Engineer: The surface our nanobody covers is a stretch of beta sheet and a neighbouring helix on spore germination protein B3 from Pelotomaculum propionicicum.

The target sequence is: MSIDITRSSTEVEPQYDGDSVWFNVNIDLEGDLLEQQSAENILEREVRKAIEEKIAGEVEEKVGIALEKAQREYGVDVFDFGVAFHQKYPGEWKELKGHWDEVFSNAEVNLTVEAHLRRSGLQGRRTAEK

The starting binder is: QVQLQESGGGLVQPGGSLRLSCAASGSTSSITQSGWYRQAPGKQREQVATIRSSGRTNYADSVKGRFTISRDNAKNTVYLQMNSLKPEDTAVYYCNAFVPKGPGINTSSWGQGTQVTVSS

Structure prediction before any mutation:
């Protein structure tokens, strides 16, 4: 498996309904499939999707372990989800900030990890975009 | 552990309606949230509508008043009723479902997508 990860981004979207706090965490990975791919266009797409799912699954598992440790072992918002909450809900933050680590530790997290791999058809363009 | 299959896409004229279905199988009783997302060519996938197990819904501003998400628990199926369709709604529509992975952590499964084309 020859893969060059070119970009990684994380979005934390807090949600609050007046009773419960939860977070939608979206991780997007972008990369290029390097020369080593064989097969027809249809087979390439299916193989690419399988590789994308495998990468996303591995990252999802590692991130899930880190979140569980922060919420269950440490009980501390080490990822600064509170910054995102404060930005979106500044009034409600005043009420929750005094016990934010407890709010963070009890919040549900909806974790989505996606990987998107491009075929390396235009090598010069990839270099220019970095 | 949860498998999703979309259906109901197709070609429709502007102003028309379509109803998308997302049938879930596997460990469906553990689903905490379902949703519909869409991706037009050259654009990033965007959230269209979500429904939590509590029944609480959320919609993108661009579809409020035109689209309705609903769930039939007996059929393990989530629907997206799309009314007053516009060419801008043309996209591949995906459903997803979140299930518990660990304490307080939910991860998603995705369907394969169904094409919706709004064109004269």
């Amino acid at each position: 498996m020859s893969i060059d990860i070119t970009r990684s981004s994380t979005e934390v979207e807090p949600q609050y309904d007046g009773d419960s706090v939860w977070f939608n965490v979206n991780i997007d990975l972008e990369g290029d499939l390097l020369e080593q791919q064989s097969a027809e266009n249809i087979l390439e797409r299916e193989v690419r999707k399988a590789i994308e799912e495998k990468i996303a699954g591995e990252v999802e598992e590692k991130v899930g372990i880190a979140l569980e440790k922060a919420q269950r072992e440490y009980g501390v918002d080490v990822f600064d989800f509170g910054v995102a909450f404060h930005q979106k809900y500044p009034g409600e933050w005043k009420e929750l900030k005094g016990h934010w680590d407890e709010v963070f530790s009890n919040a549900e997290v909806n974790l989505t990890v996606e990987a998107h791999l491009r075929r390396s058809g235009l090598q010069g363009r990839r270099t220019a975009e970095k | 552990q949860v498998q999703l299959q979309e259906s109901g896409g197709g070609l429709v004229q502007p102003g028309g309606s379509l109803r998308l279905s997302c049938a879930a199988s596997g460990s469906t009783s553990s689903i905490t949230q379902s949703g519909w997302y869409r991706q037009a060519p050259g654009k990033q996938r965007e959230q269209v509508a979500t429904i939590r197990s509590s029944g609480r819904t959320n919609y993108a501003d661009s579809v409020k008043g035109r689209f309705t998400i609903s769930r039939d628990n007996a059929k393990n199926t989530v629907y997206l009723q799309m009314n007053s369709l516009k060419p801008e709604d043309t996209a591949v529509y995906y459903c997803n479902a979140f299930v518990p992975k660990g304490p307080g952590i939910n991860t998603s499964s995705w369907g394969q997508g169904t094409q919706v084309t709004v064109s004269s």

Analyst: The binder's CDR3 loop pairs with a target strand and leans on the helix, while CDR1 and CDR2 reach across the sheet. All structures and binding effects here come from computation, not measurement. Residues are numbered sequentially along each chain, without an antibody numbering scheme.

Engineer: Would Ser108Met, in CDR3, hurt the binder's grip?

Analyst: Yes, predicted binding is far weaker, so the starting design remains our reference, the best so far. Serine only grazes the target's Leu111 and Thr112, whereas methionine rests against Thr112. That added contact doesn't explain the loss, though a long side chain may be hard to accommodate beside the strand.

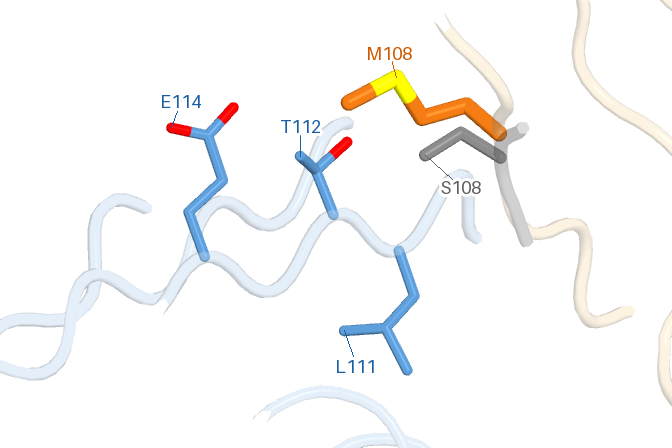
Ser108Met is shown with the old side chain gray, the new one orange, and the target's Leu111, Thr112 and Glu114 blue. In every panel, a dashed line is a polar contact in that particular model; the discussion ignores those that don't recur across predictions.

Engineer: Explain briefly how Arg52Phe with Asn106Asp changes binding.

Analyst: It erodes predicted binding severely. In the reference, CDR2's Arg52 lies against the target's Trp22 and forms a salt bridge with its Glu108. CDR3's Asn106 hydrogen-bonds to target Glu108 and Asn110, and pairs its backbone with Val109 and Leu111. The variant cannot be placed reliably on the target. Removing a positive charge and adding a negative one near Glu108 is plausibly unfavorable, but neither substitution is isolated.

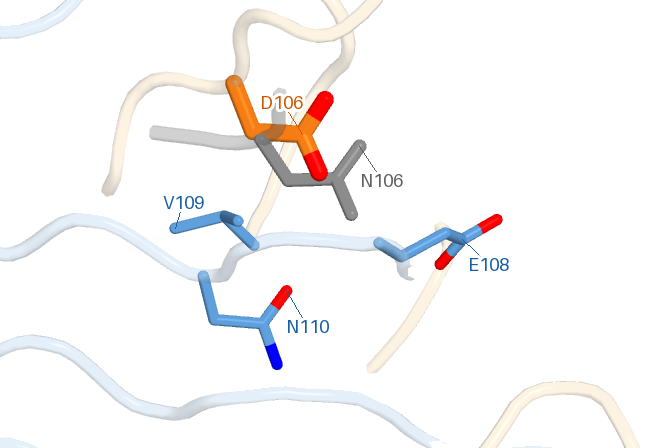
Asn106Asp is laid onto the earlier design's pose beside the target's Glu108, Val109 and Asn110.

Engineer: My colleague thinks Pro103Asn with Ile105His, both in CDR3, binds more poorly than the reference. Is that true?

Analyst: No, predicted binding is comparable, and the reference stays. Position 103 trades the target's Glu68 and Arg72 for Gly64. Position 105 leaves target Gly64, Leu67 and Glu68 for Leu111 and a hydrogen bond to Glu60. Binder Thr107 also bonds to that glutamate, but Gly104 loses its backbone bond to target Val109, so gains and losses may cancel.

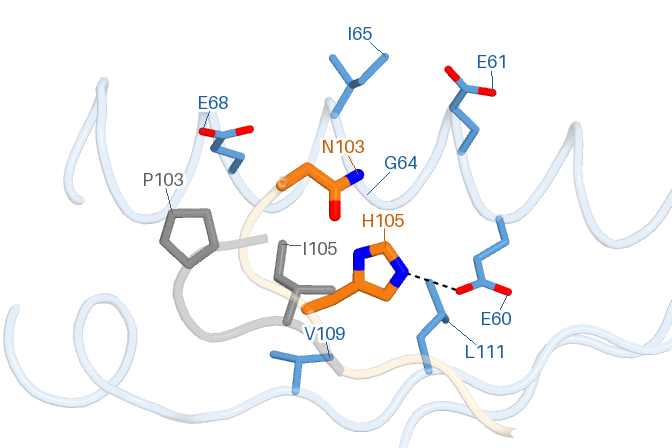
Pro103Asn and Ile105His appear with the target's Glu60, Gly64, Glu68 and Leu111.

Engineer: Would Gly104Ala, between those positions, loosen the grip?

Analyst: No, binding is expected to hold steady, and the reference is unchanged. Alanine keeps the backbone bond to the target's Val109, which needs no particular side chain. Binder Ile105 shifts from target Gly64 and Glu68 toward Val109, and binder Pro103 loses its bond to target Arg72.

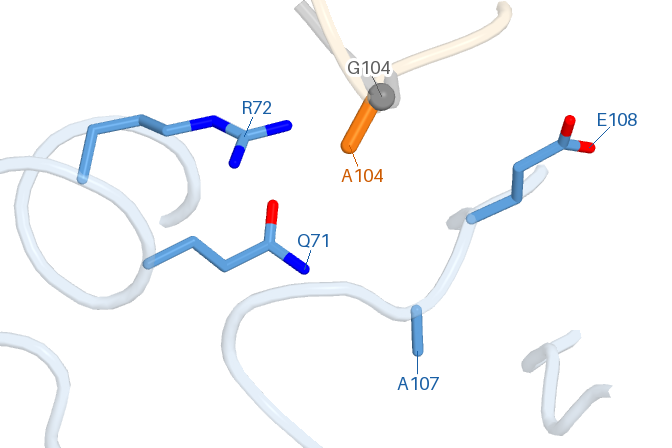
Gly104Ala is shown near the target's Gln71, Arg72, Ala107 and Glu108.

Engineer: What do Pro103Trp and Asn106Arg do together?

Analyst: They sharply reduce modelled binding. Tryptophan adds the target's Gln71 and Ser105 to proline's packing partners. Arginine keeps the backbone pairing and forms a salt bridge with target Glu108, but gives up asparagine's hydrogen bonds to Glu108 and Asn110. Those bonds may matter more than added contact, though tryptophan could share the blame.

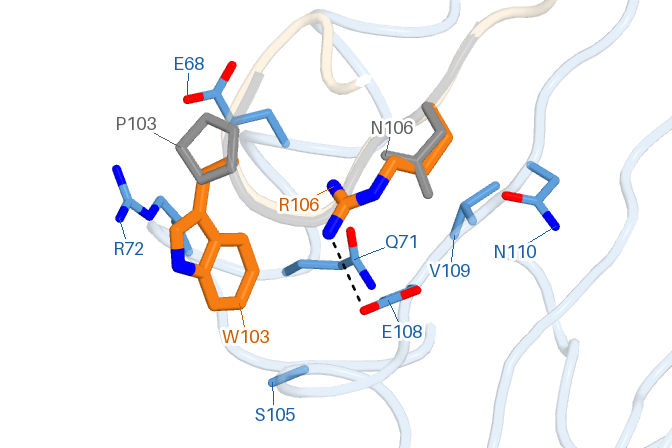
Pro103Trp and Asn106Arg appear with the target's Glu68, Gln71, Arg72, Glu108 and Asn110.

Engineer: Is my colleague right to expect poorer binding from Arg56Thr, in CDR2?

Analyst: No, it is predicted to bind more strongly, and it becomes the reference. Arginine forms a salt bridge with Asp17 in a target loop, while threonine only brushes Asp17 and Trp22. The contacts don't explain the gain. Perhaps an exposed salt bridge repays too little of the cost of immobilizing arginine.

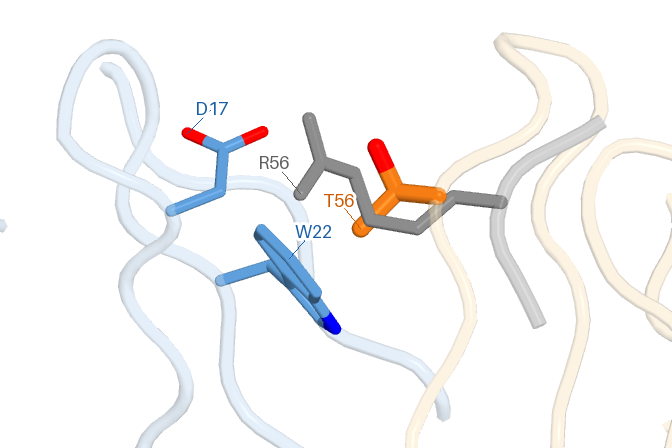
Arg56Thr is shown beside the target's Asp17 and Trp22.

Engineer: Would Asn58Ser with Ile105Tyr weaken the hold?

Analyst: No, computed binding is about level, so neither is kept. In CDR2, serine loses asparagine's hydrogen bond to the target's Gln15. Tyrosine leaves target Leu67 and Glu68, reaches Leu111 and hydrogen-bonds to Glu60, much as histidine does. One change may offset the other.

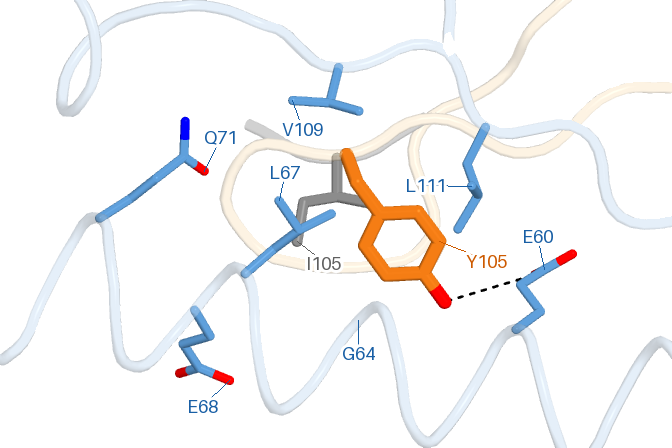
Ile105Tyr appears among the target's Glu60, Gly64, Leu67, Glu68 and Leu111.

Engineer: How does Arg52Tyr alone change binding?

Analyst: It greatly weakens predicted binding. Tyrosine only skims the target's Trp22 and Asn24, losing both the packing against Trp22 and the salt bridge to Glu108. Arginine's flat, positively charged tip suits an aromatic ring with an acid nearby, and a neutral ring seems a poor replacement.

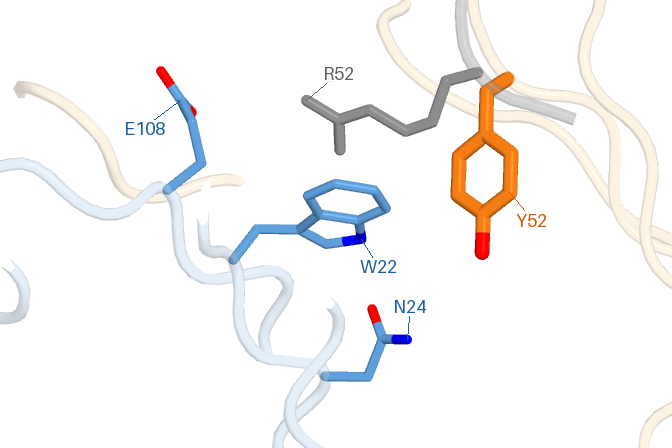
Arg52Tyr is shown with the target's Trp22, Asn24 and Glu108.

Engineer: My colleague suspects that Pro103Gly, in CDR3, binds less well than the reference. Do you agree?

Analyst: No, modelled binding is comparable, and proline stays. Glycine loses the packing against the target's Glu68 but keeps the backbone hydrogen bond to Arg72. Binder Ile105 trades target Glu68 for Val109 and Leu111. The proline ring seems dispensable here.

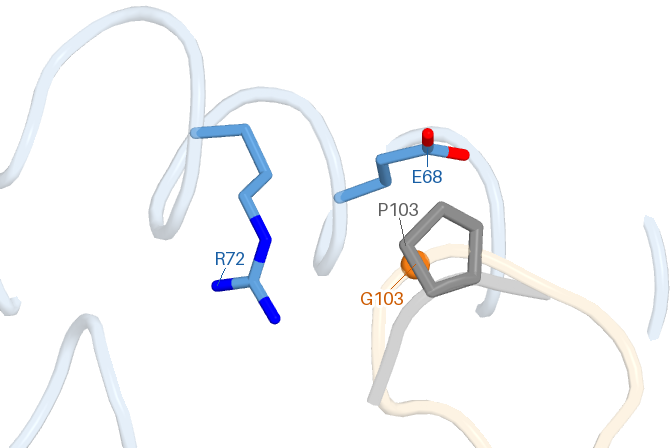
Pro103Gly is shown beside the target's Glu68 and Arg72.

Engineer: Would Gln33Tyr, in CDR1, hurt the grip?

Analyst: Yes, it is expected to weaken binding. Glutamine hydrogen-bonds to the target's Asn110, whereas tyrosine bonds to Asn24 and lies against Trp22, Asn24 and Asn110. Contacts also appear elsewhere, so their extent doesn't explain the decline. The original polar pairing may simply fit better.

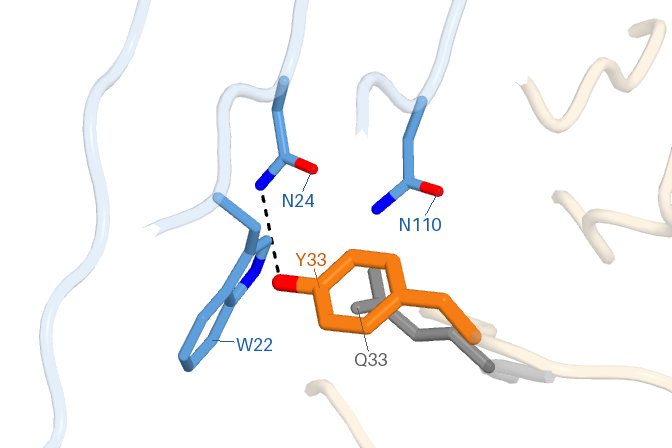
Gln33Tyr is shown with the target's Trp22, Asn24 and Asn110.

Engineer: Sum up the effect of Arg52Pro with Asn58Lys.

Analyst: Predicted binding drops sharply. Proline has no stable target contact to replace arginine's with Trp22 and Glu108, and lysine loses the hydrogen bond to target Gln15. Binder Gln33 also loses its bond to target Asn110. This fits a need for Arg52, although lysine may contribute.

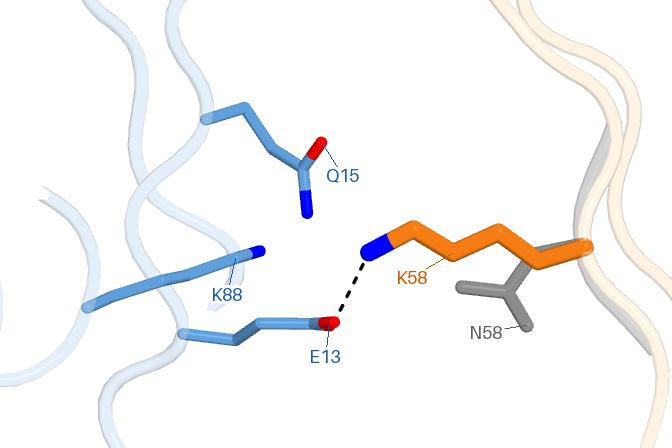
Asn58Lys appears near the target's Glu13, Gln15 and Lys88, with the old binder laid onto the new pose.

Engineer: Is it true, as my colleague thinks, that Thr107Val with Ser108Ala, in CDR3, binds more poorly?

Analyst: No, the pair boosts predicted binding, and both enter the reference. Position 107 still rests on the target's Glu60, and 108 still grazes its Leu111 and Thr112, so the contacts offer no explanation. Each substitution removes a hydroxyl, which might make shedding water less costly without adding methionine's bulk, but neither can take the credit alone.

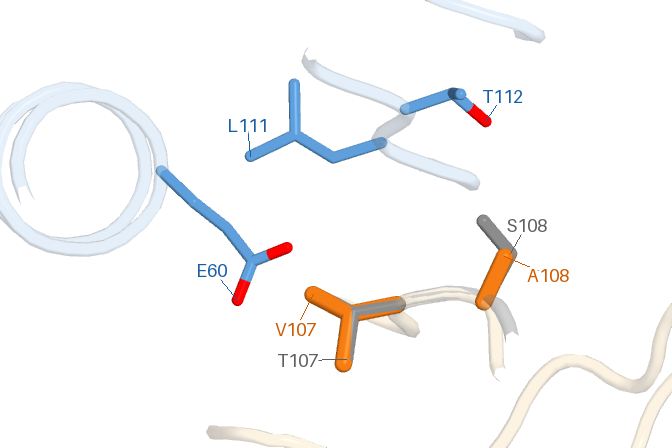
Thr107Val and Ser108Ala appear with the target's Glu60, Leu111 and Thr112.

Engineer: Would Asn58Val with Gly102Leu cost the binder some grip?

Analyst: No, modelled binding is stronger, and this variant becomes the reference. CDR3's Gly102 has no lasting contact, while leucine settles against Gly64, Ile65 and Glu68 on the target helix. A helical glycine leaves room for a nonpolar side chain, which may help. Valine gives up the hydrogen bond to target Gln15, and binder Thr56 gains one to target Asp17. Either substitution could drive the gain.

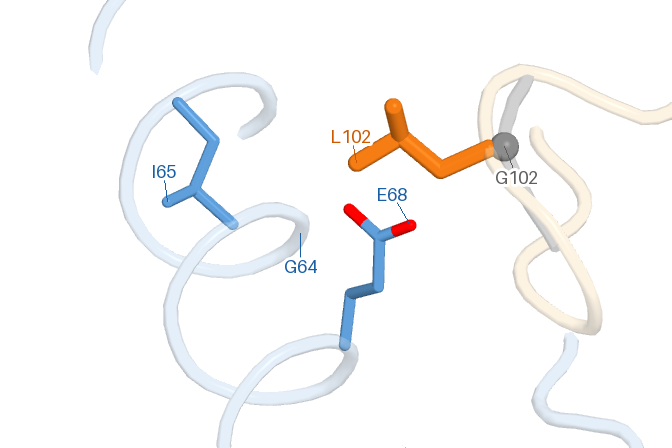
Gly102Leu is shown beside the target's Gly64, Ile65 and Glu68.

Engineer: Tell me briefly how Val58Thr with Phe98Asp affects binding.

Analyst: Predicted binding falls steeply, and no dependable pose emerges. In the reference, Val58 lightly touches the target's Gln15 and Trp22, and CDR3's Phe98 covers its Asn110. Replacing that ring with a negative charge near an acidic surface is a plausible cause, though threonine's part is unresolved.

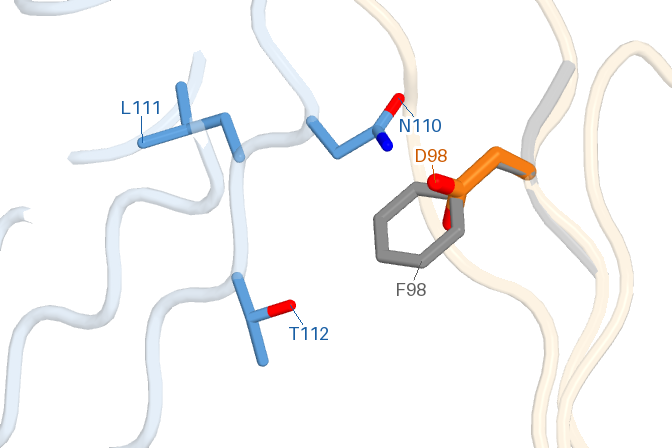
Phe98Asp is laid onto the earlier design's pose beside the target's Asn110, Leu111 and Thr112.

Engineer: My colleague expects Leu102Phe with Asn106Ile to bind worse than the reference. Does it?

Analyst: Yes, computed binding is much weaker. Phenylalanine meets the target's Glu61 and Gly64, losing leucine's hold on Ile65 and Glu68. Isoleucine preserves the backbone pairing, but its side chain cannot hydrogen-bond to target Glu108 or Asn110. Suspicion again falls on losing Asn106, again with a second substitution involved.

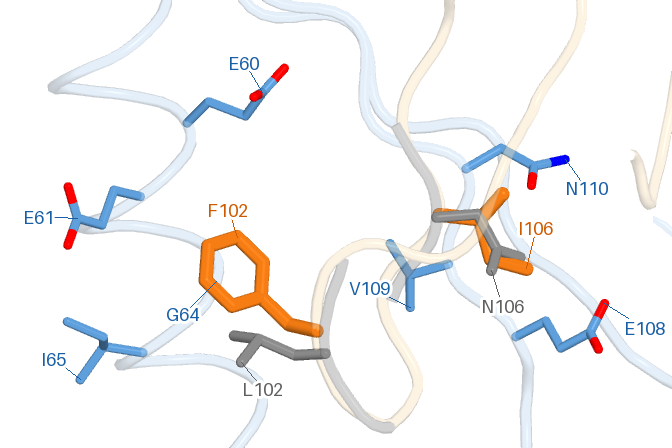
Leu102Phe and Asn106Ile appear with the target's Glu61, Gly64, Ile65, Glu108 and Asn110.

Engineer: Would Gly104Thr with Val107Ile hurt binding?

Analyst: No, predicted binding is similar, and the reference stands. Threonine keeps the backbone bond to the target's Val109 and adds hydrogen bonds to Glu68 and Gln71. Isoleucine sits on target Glu60 as valine does. The new bonds may merely replace bonds to water.

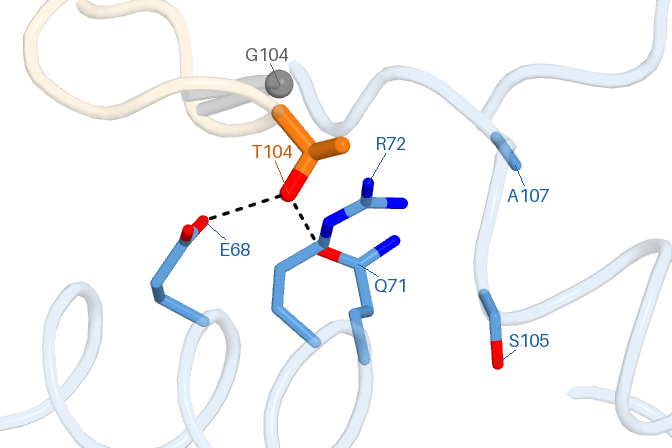
Gly104Thr is shown near the target's Glu68, Gln71 and Arg72.

Engineer: In short, how does Gln33Arg with Gly104Leu change binding?

Analyst: It erodes predicted binding heavily. Arginine bonds to the target's Asn24 in place of Asn110, as tyrosine does. Leucine keeps the backbone bond and presses against target Gln71 and the target loop from Asn106 to Glu108. Binder Thr56 also lets go of target Asp17. Lost hydrogen bonds, crowding or both could be responsible.

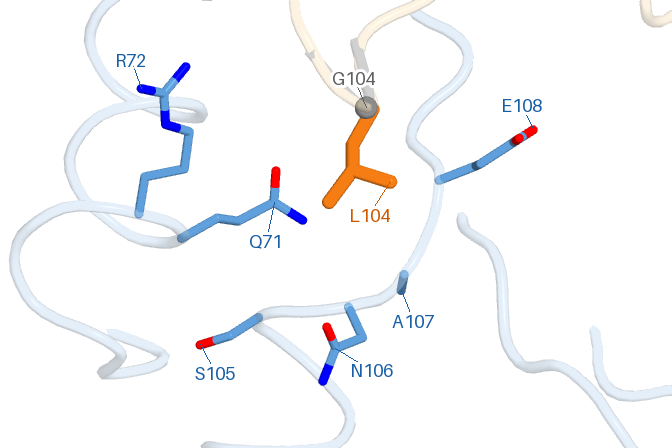
Gly104Leu appears with the target's Gln71, Asn106, Ala107 and Glu108.

Engineer: Which design comes out best overall?

Analyst: The one carrying Arg56Thr, Asn58Val, Gly102Leu, Thr107Val and Ser108Ala. It is predicted to bind far better than the start, with a confidently modelled interface.

Its sequence is: QVQLQESGGGLVQPGGSLRLSCAASGSTSSITQSGWYRQAPGKQREQVATIRSSGTTVYADSVKGRFTISRDNAKNTVYLQMNSLKPEDTAVYYCNAFVPKLPGINVASWGQGTQVTVSS

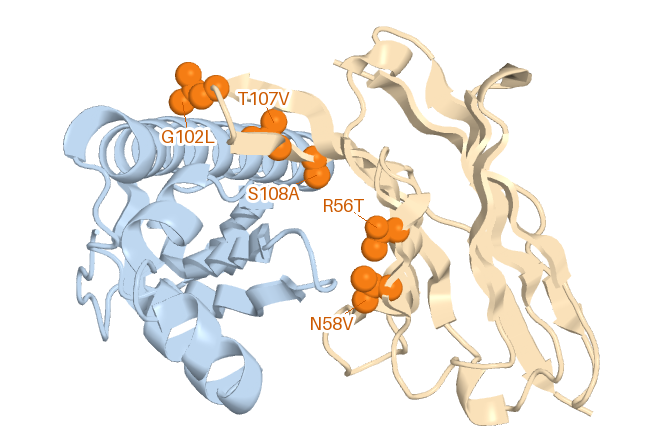
The final complex shows the target in pale blue and the binder in pale orange, with side chains that differ from the start as orange spheres.

Engineer: So what does this target want from a binder?

Analyst: The predictions favor a CDR3 whose backbone at 104 and 106 pairs with the target's Val109 and Leu111. Around that, they favor binder Asn106 and Gln33 as hydrogen-bond partners for target Asn110, with Phe98 against it, and Arg52 over target Trp22. The evidence for Asn106 and Phe98 comes only from paired substitutions. They also favor a short threonine at 56 and, as pairs, nonpolar Leu102 on the helix with Val58, and Val107 with a small Ala108.

Binder positions 103 to 105 tolerate several replacements without gain, although the variants with tryptophan at 103 or leucine at 104 fare badly. The predictions argue against replacing Arg52, Gln33 or Asn106, putting a long side chain at 108, or adding acids at 98 or 106. On this surface, extra contact alone is a poor guide to stronger predicted binding.